User: The target is a DUF7793 domain-containing protein from Sporocytophaga, possibly a single domain of it.

Target sequence: MTEIREEYFELWLEDGVVKYRYHKGIIIDMEMAEKLVQYRLKLIEGKTYPGFVDARETVYIYNGAKKYLASDIGFIGTSAVAILIKSHVQKILGNTFILLKPAKIPVKLFTEEDKALQWLEDYK

Starting 65-residue minibinder: MSEQIRAELHELAEGLKPHGRDAVYDALLDLRDHGFDLDEVFAVFDEPLPEYPYEFVEAAYQSNQ

A model of the two together, with the target as the first chain:
Amino acid sequence: MTEIREEYFELWLEDGVVKYRYHKGIIIDMEMAEKLVQYRLKLIEGKTYPGFVDARETVYIYNGAKKYLASDIGFIGTSAVAILIKSHVQKILGNTFILLKPAKIPVKLFTEEDKALQWLEDYK
Amino acid sequence: MSEQIRAELHELAEGLKPHGRDAVYDALLDLRDHGFDLDEVFAVFDEPLPEYPYEFVEAAYQSNQ
Repeated sequence: MTEIREEYFELWLEDGVVKYRYHKGIIIDMEMAEKLVQYRLKLIEGKTYPGFVDARETVYIYNGAKKYLASDIGFIGTSAVAILIKSHVQKILGNTFILLKPAKIPVKLFTEEDKALQWLEDYK
Repeated sequence: MSEQIRAELHELAEGLKPHGRDAVYDALLDLRDHGFDLDEVFAVFDEPLPEYPYEFVEAAYQSNQ
């Protein structure tokens, strides 16, 4: 299985990276966060990969969902995460996720896709 | 608050609008927790979200007290 598509988001494995794309206008709630983790576990088949999250079109993420995704369970099978954003507000609010995440797993915010993917090369 | 941040908060409010009161409340608390001045945020939110009464504003101030 190399791709999972849902009404709210897409997950796929490409070049040793798990890629996440959220559909325009969505808000990530707890149910959606749980599905994201469930689908990632199916996609990676017990392996570990870096993650690339395209969050540019996401409106918001509920605080409970953010805490869940930042938990140990939220990072199962993940070696690092690059998060692509487009705004200063997204950057500021995204800093909570960086503070809450497991200490040993690098997470970084980017505004340029090519730089995010280049950074992830070290964690494949 | 810079003009860029003000514009981005306006866009956030527009995106929150179809998702209702719980999303707006959650976002207000999140913004305050990141050091945003809620009076300035409400000044921006008032135009795109005129239906949210001032008591929600006060509740957001008090929920982290």

Where do they meet?

Reply: The binder's first helix lies against target G25, I27, V59, Y60 and S87 to V89. Its second covers target Y60, Y62, N63, K66, I92, L93 and T96. All structures and binding outcomes here are computed, not measured.

User: Taking that binder as the baseline, what about E to K at position 8 and D to E at 26?

Reply: Predicted binding is far weaker, with no reliable placement. Binder E8 hydrogen-bonds to the backbone of target H88 and V89, probably capping that helix. Lysine's side chain cannot accept such bonds, though lengthening binder D26 may also matter.

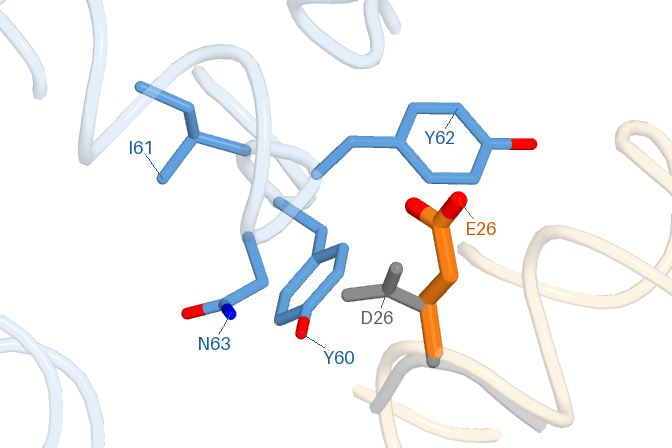
D to E at 26, overlaid on the baseline pose near target Y60 to N63, with the old side chain gray, the new orange and target residues blue. Dashes in these pictures mark polar contacts in a single prediction; some don't hold up in repeat predictions, and the text doesn't count them.

User: D to L at position 22, A to M at 23 and H to I at 34?

Reply: Predicted affinity falls sharply, and the pose is uncertain. Isoleucine cannot reproduce binder H34's hydrogen bonds to target I92 and T96, while methionine may crowd target Y62.

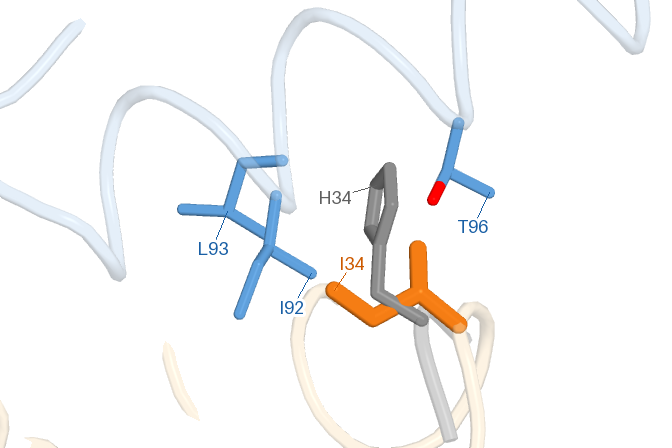
H to I at 34, beside target I92, L93 and T96.

User: Q to R at position 4, E to L at 11 and L to R at 31?

Reply: This is computed to be very unfavorable, without a dependable pose. Binder L31 rests against target L93, a hydrophobic spot that probably suits arginine's charge poorly.

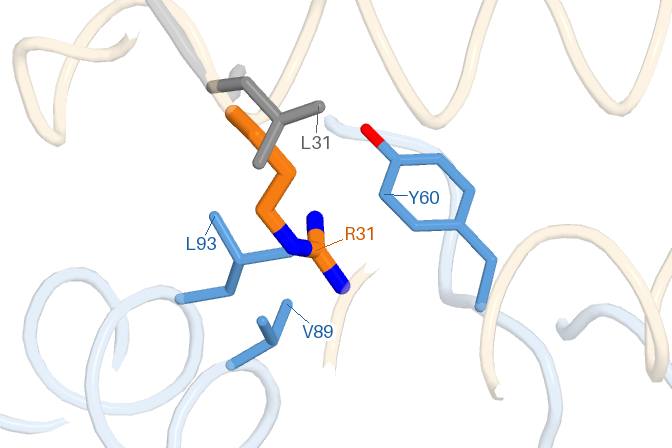
L to R at 31, overlaid on the baseline pose near target V89 and L93.

User: L to F at position 9, G to M at 15 and L to F at 16?

Reply: The design comes out far behind in the prediction, its placement unclear. The binder's leucines touch target V89, V59 and Y60, where aromatic rings may not fit.

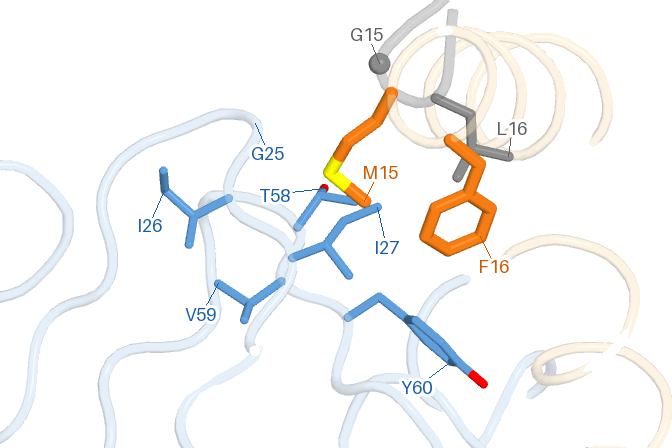
G to M at 15 and L to F at 16, near target I27, V59 and Y60.

User: L to V at position 9 and L to A at 12?

Reply: Predicted binding is much weaker, and no clear pose emerges. These leucines meet target V89 and V59 respectively, and shorter side chains plausibly leave gaps.

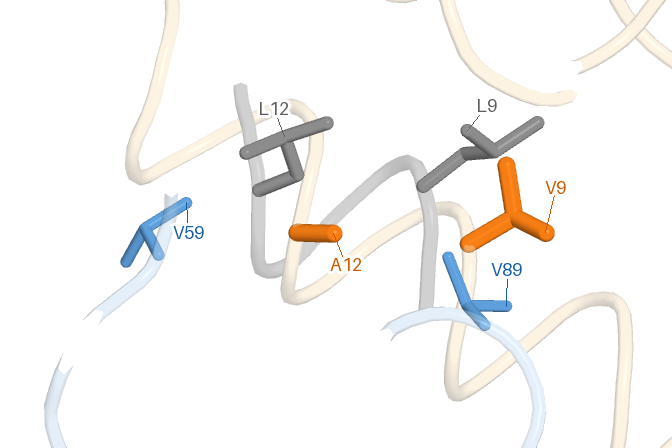
L to V at 9 and L to A at 12, with target V59 and V89.

User: G to I at position 15, L to K at 16 and F to Y at 36?

Reply: It is far inferior by the score, with uncertain docking. Binder L16 contacts target V59 and Y60, and binder F36 meets target I92. Added polarity may disturb both patches.

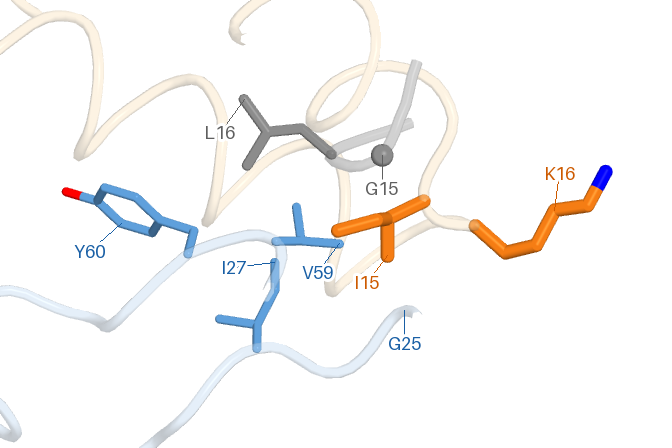
G to I at 15 and L to K at 16, overlaid on the baseline pose near target V59 and Y60.

User: L to F at position 16, A to S at 27 and H to Q at 34?

Reply: Predicted affinity falls steeply, leaving no trustworthy pose. Binder L16 and A27 both lie against target Y60, so extra bulk or polarity there could be responsible.

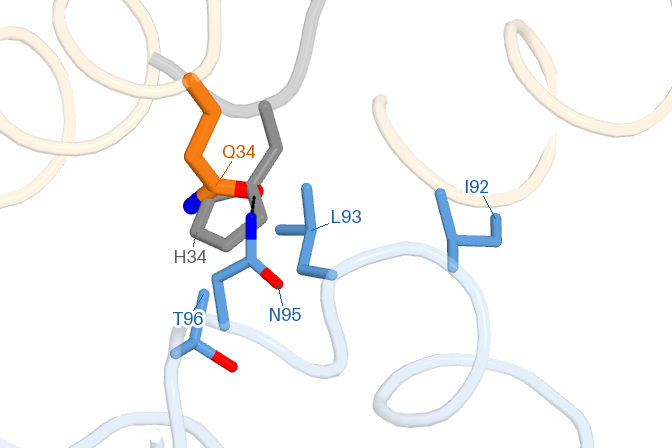
H to Q at 34, near target I92, L93 and T96.

User: H to N at position 19, H to N at 34 and E to Q at 47?

Reply: This comes out ahead in the prediction and becomes the baseline. The asparagines lose hydrogen bonds to the target backbone at G25 and I92, but keep their packing and the bond to target T96. Binder Q47 makes no lasting contact. Binder D26 gains hydrogen bonds and packing with target N63, which may explain the improvement, though no single change can be credited.

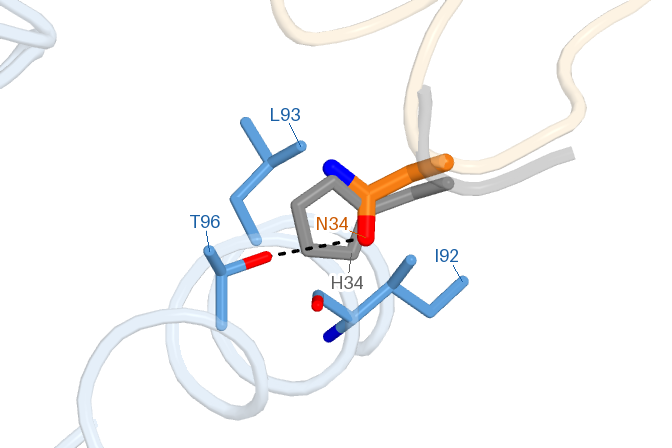
H to N at 34, beside target I92, L93 and T96.

User: N to H at position 19, Y to R at 25 and N to L at 64?

Reply: Predicted binding is weaker. Histidine regains the bond to target G25, but binder A23 loses its backbone hydrogen bond to target Y62. Binder positions 25 and 64 make no steady contact, so any effect of theirs is probably indirect.

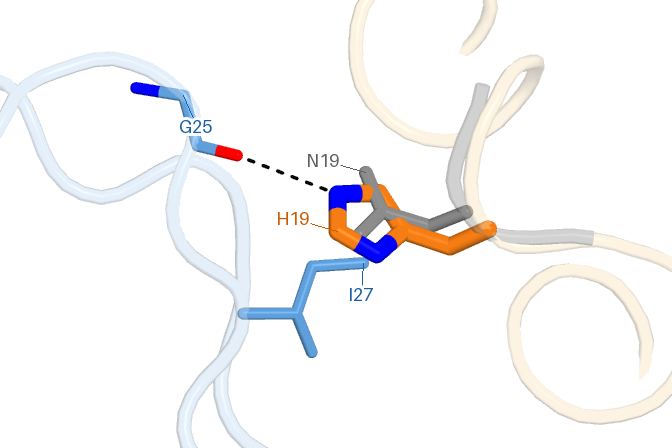
N to H at 19, with target G25 and I27.

User: D to E at position 26 and A to V at 27?

Reply: The pair is computed to be strongly unfavorable. Both positions lose their hydrogen bonds to target Y60, and glutamate keeps only part of the hold on target N63. This network seems to need short side chains.

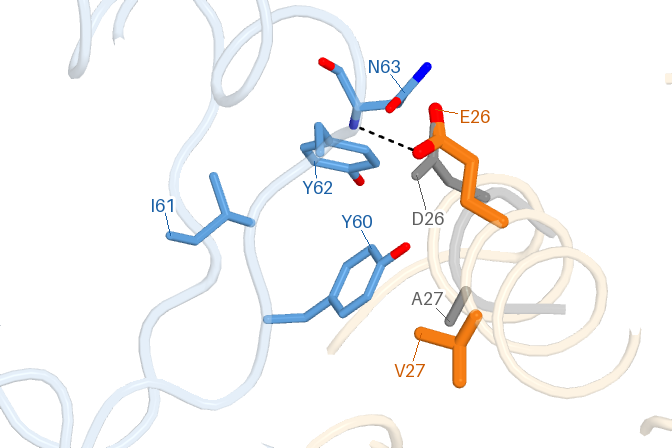
D to E at 26 and A to V at 27, against target Y60 to N63.

User: I to L at position 5, E to G at 8 and A to G at 23?

Reply: Predicted affinity falls greatly, with no settled placement. Glycine removes the carboxylate that bonds to target H88 and V89, and the glycines may also loosen both binder helices.

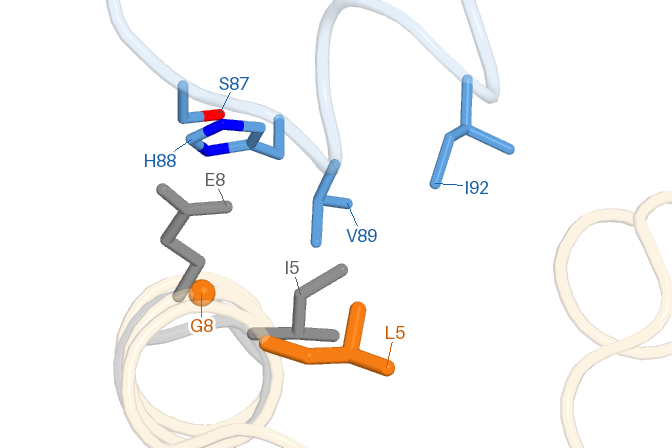
I to L at 5 and E to G at 8, overlaid on the baseline pose near target H88 and V89.

User: N to D at position 19, D to E at 26 and A to L at 27?

Reply: By the score, this is far inferior. Binder D19 only grazes target I27, and positions 26 and 27 again lose their hydrogen bonds to target Y60. Preserving the charge at 26 appears insufficient, although its enlarged neighbor may share the blame.

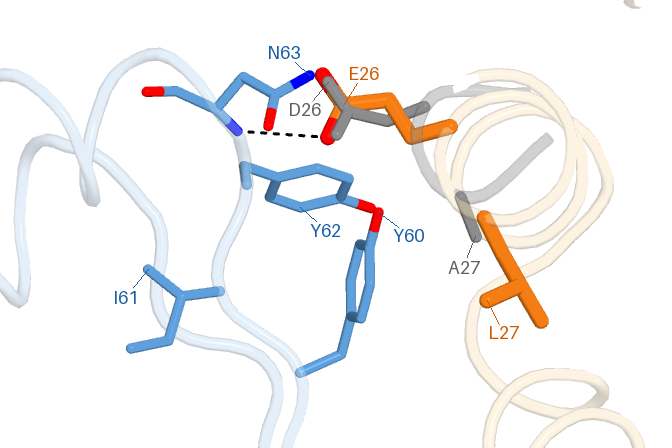
D to E at 26 and A to L at 27, against target Y60 to N63.

User: I to V at position 5 and L to N at 29?

Reply: Predicted binding is much weaker. Valine still touches target H88, while position 29 loses a marginal contact with target N63. Hydrogen bonds from binder E8 to target H88 and from binder D26's backbone to target N63 disappear, suggesting that neighbors help position these acids.

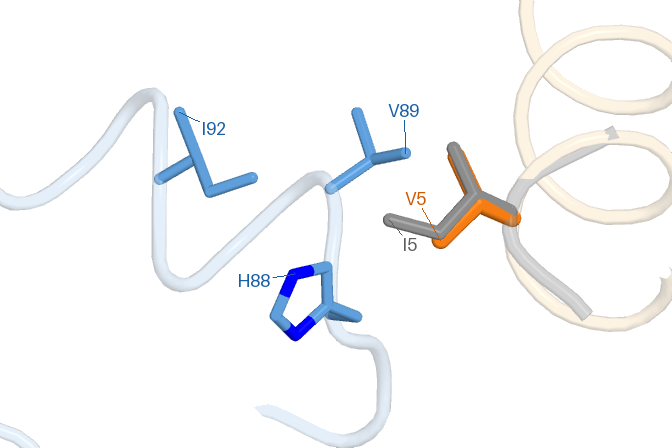
I to V at 5, near target H88, V89 and I92.

User: L to F at position 16 and D to K at 22?

Reply: It comes out far behind in the prediction, lacking a reliable pose. Binder D22 only brushes target Y62, whereas binder L16 sits against target Y60. Crowding by phenylalanine is plausible, but so is harm from the charge reversal.

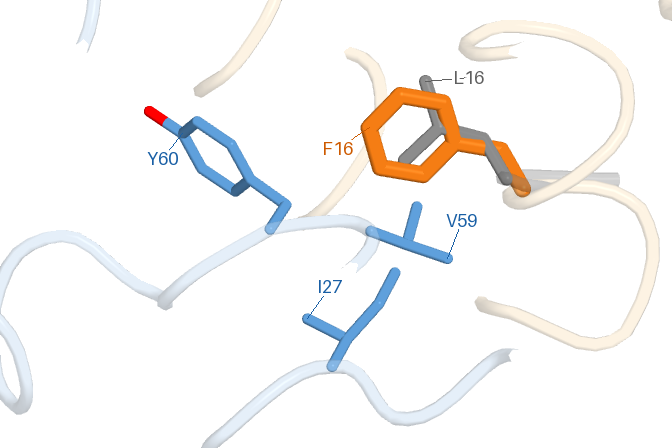
L to F at 16, beside target I27, V59 and Y60.

User: E to Y at position 8, D to V at 26 and N to W at 34?

Reply: These are computed to be highly unfavorable, and docking is unresolved. They replace side chains that hydrogen-bond to target H88, V89, Y60, N63 and T96, probably undoing polar anchors across the site.

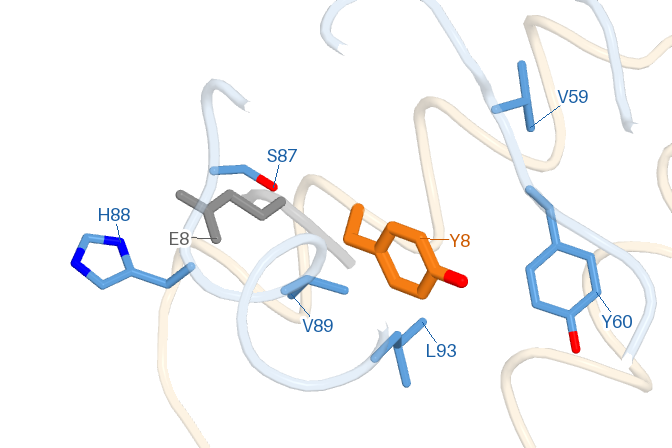
E to Y at 8, overlaid on the baseline pose near target S87 to V89.

User: A to V at position 23 and F to G at 36?

Reply: Predicted affinity falls a long way, with the pose in doubt. Valine may obstruct the binder backbone's approach to target Y62, and glycine removes the ring covering target I92.

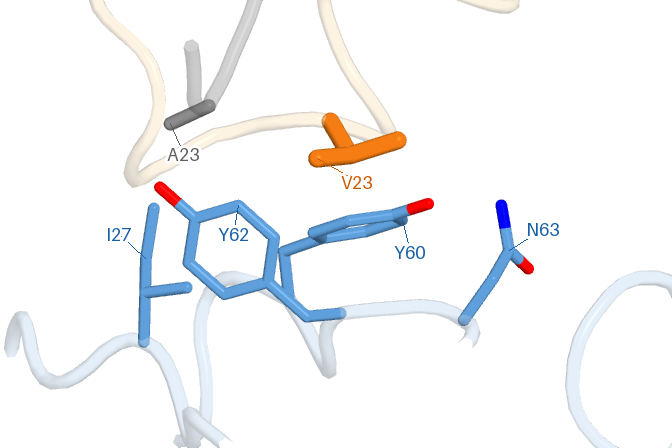
A to V at 23, overlaid on the baseline pose near target Y60 and Y62.

User: I to L at position 5, E to Y at 8 and L to A at 16?

Reply: The design is greatly inferior by the score and has no convincing placement. Tyrosine probably cannot mimic the carboxylate at target H88 and V89, and alanine may fall short of target Y60.

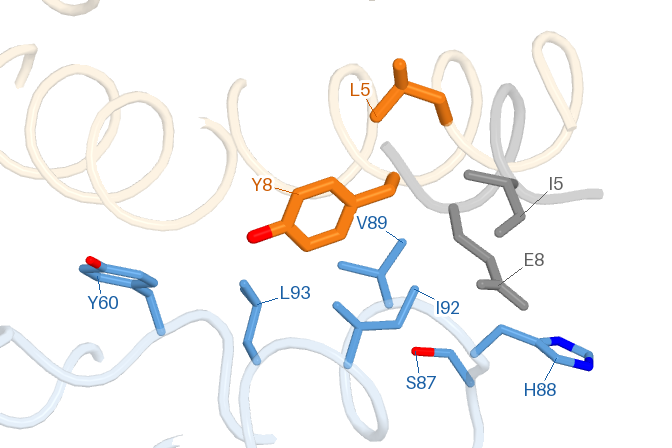
I to L at 5 and E to Y at 8, overlaid on the baseline pose near target H88 and V89.

User: E to D at position 8, D to N at 22 and D to A at 30?

Reply: Predicted binding is far weaker, with no secure pose. Aspartate may not reach the target backbone at H88 and V89. Alanine also forfeits binder D30's salt bridge to target K66 and hydrogen bond to target Y60.

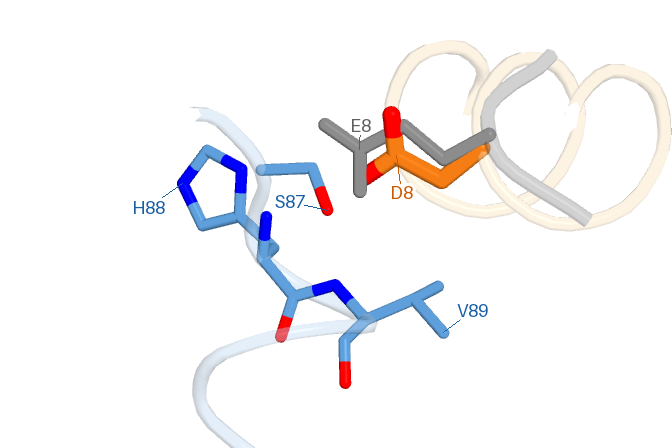
E to D at 8, overlaid on the baseline pose near target S87 to V89.

User: E to K at position 14 and N to H at 19?

Reply: Predicted affinity rises, making this the baseline. Histidine restores the hydrogen bond to target G25's backbone while still touching target I27. Binder L16 and D30 gain packing against target V59 and L93 respectively. Binder K14 has no steady contact, but the same histidine appears in an earlier losing design, so it cannot take sole credit.

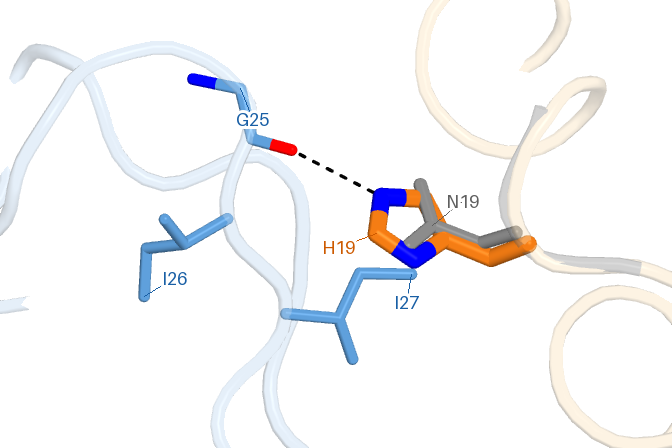
N to H at 19, with target G25, I26 and I27.

User: Which design is best overall?

Reply: That last one, which comes out far ahead of the start in the prediction and has a confidently modelled interface. It carries E to K at position 14, H to N at 34 and E to Q at 47, with histidine back at 19.

Final sequence: MSEQIRAELHELAKGLKPHGRDAVYDALLDLRDNGFDLDEVFAVFDQPLPEYPYEFVEAAYQSNQ

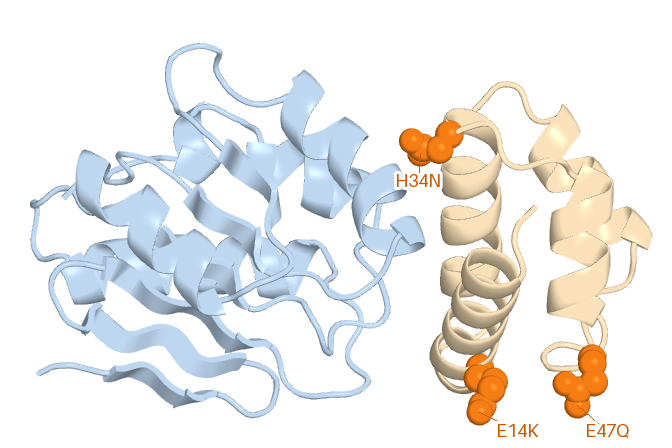
The final complex, with the target pale blue, the binder pale orange and side chains differing from the start as orange spheres.

User: What does this target want from a binder?

Reply: The predictions favor well-placed acids: binder E8 at the backbone of target H88 and V89, binder D26 at target Y60 and N63, and binder D30 at target Y60 and K66. Around them, they favor binder leucines at 9, 12, 16 and 31 and phenylalanine at 36, covering target V59, Y60, V89, I92 and L93. Small alanines at binder positions 23 and 27 appear to let the helix approach the target's tyrosines. At the edges, binder H19 meets target G25 and I27, and binder N34 meets target I92 and L93.

The predictions disfavor designs that resize or remove those acids, enlarge the alanines, or add charge, bulk or gaps to the hydrophobic contacts. Because every design combines changes, each single-position preference remains an inference.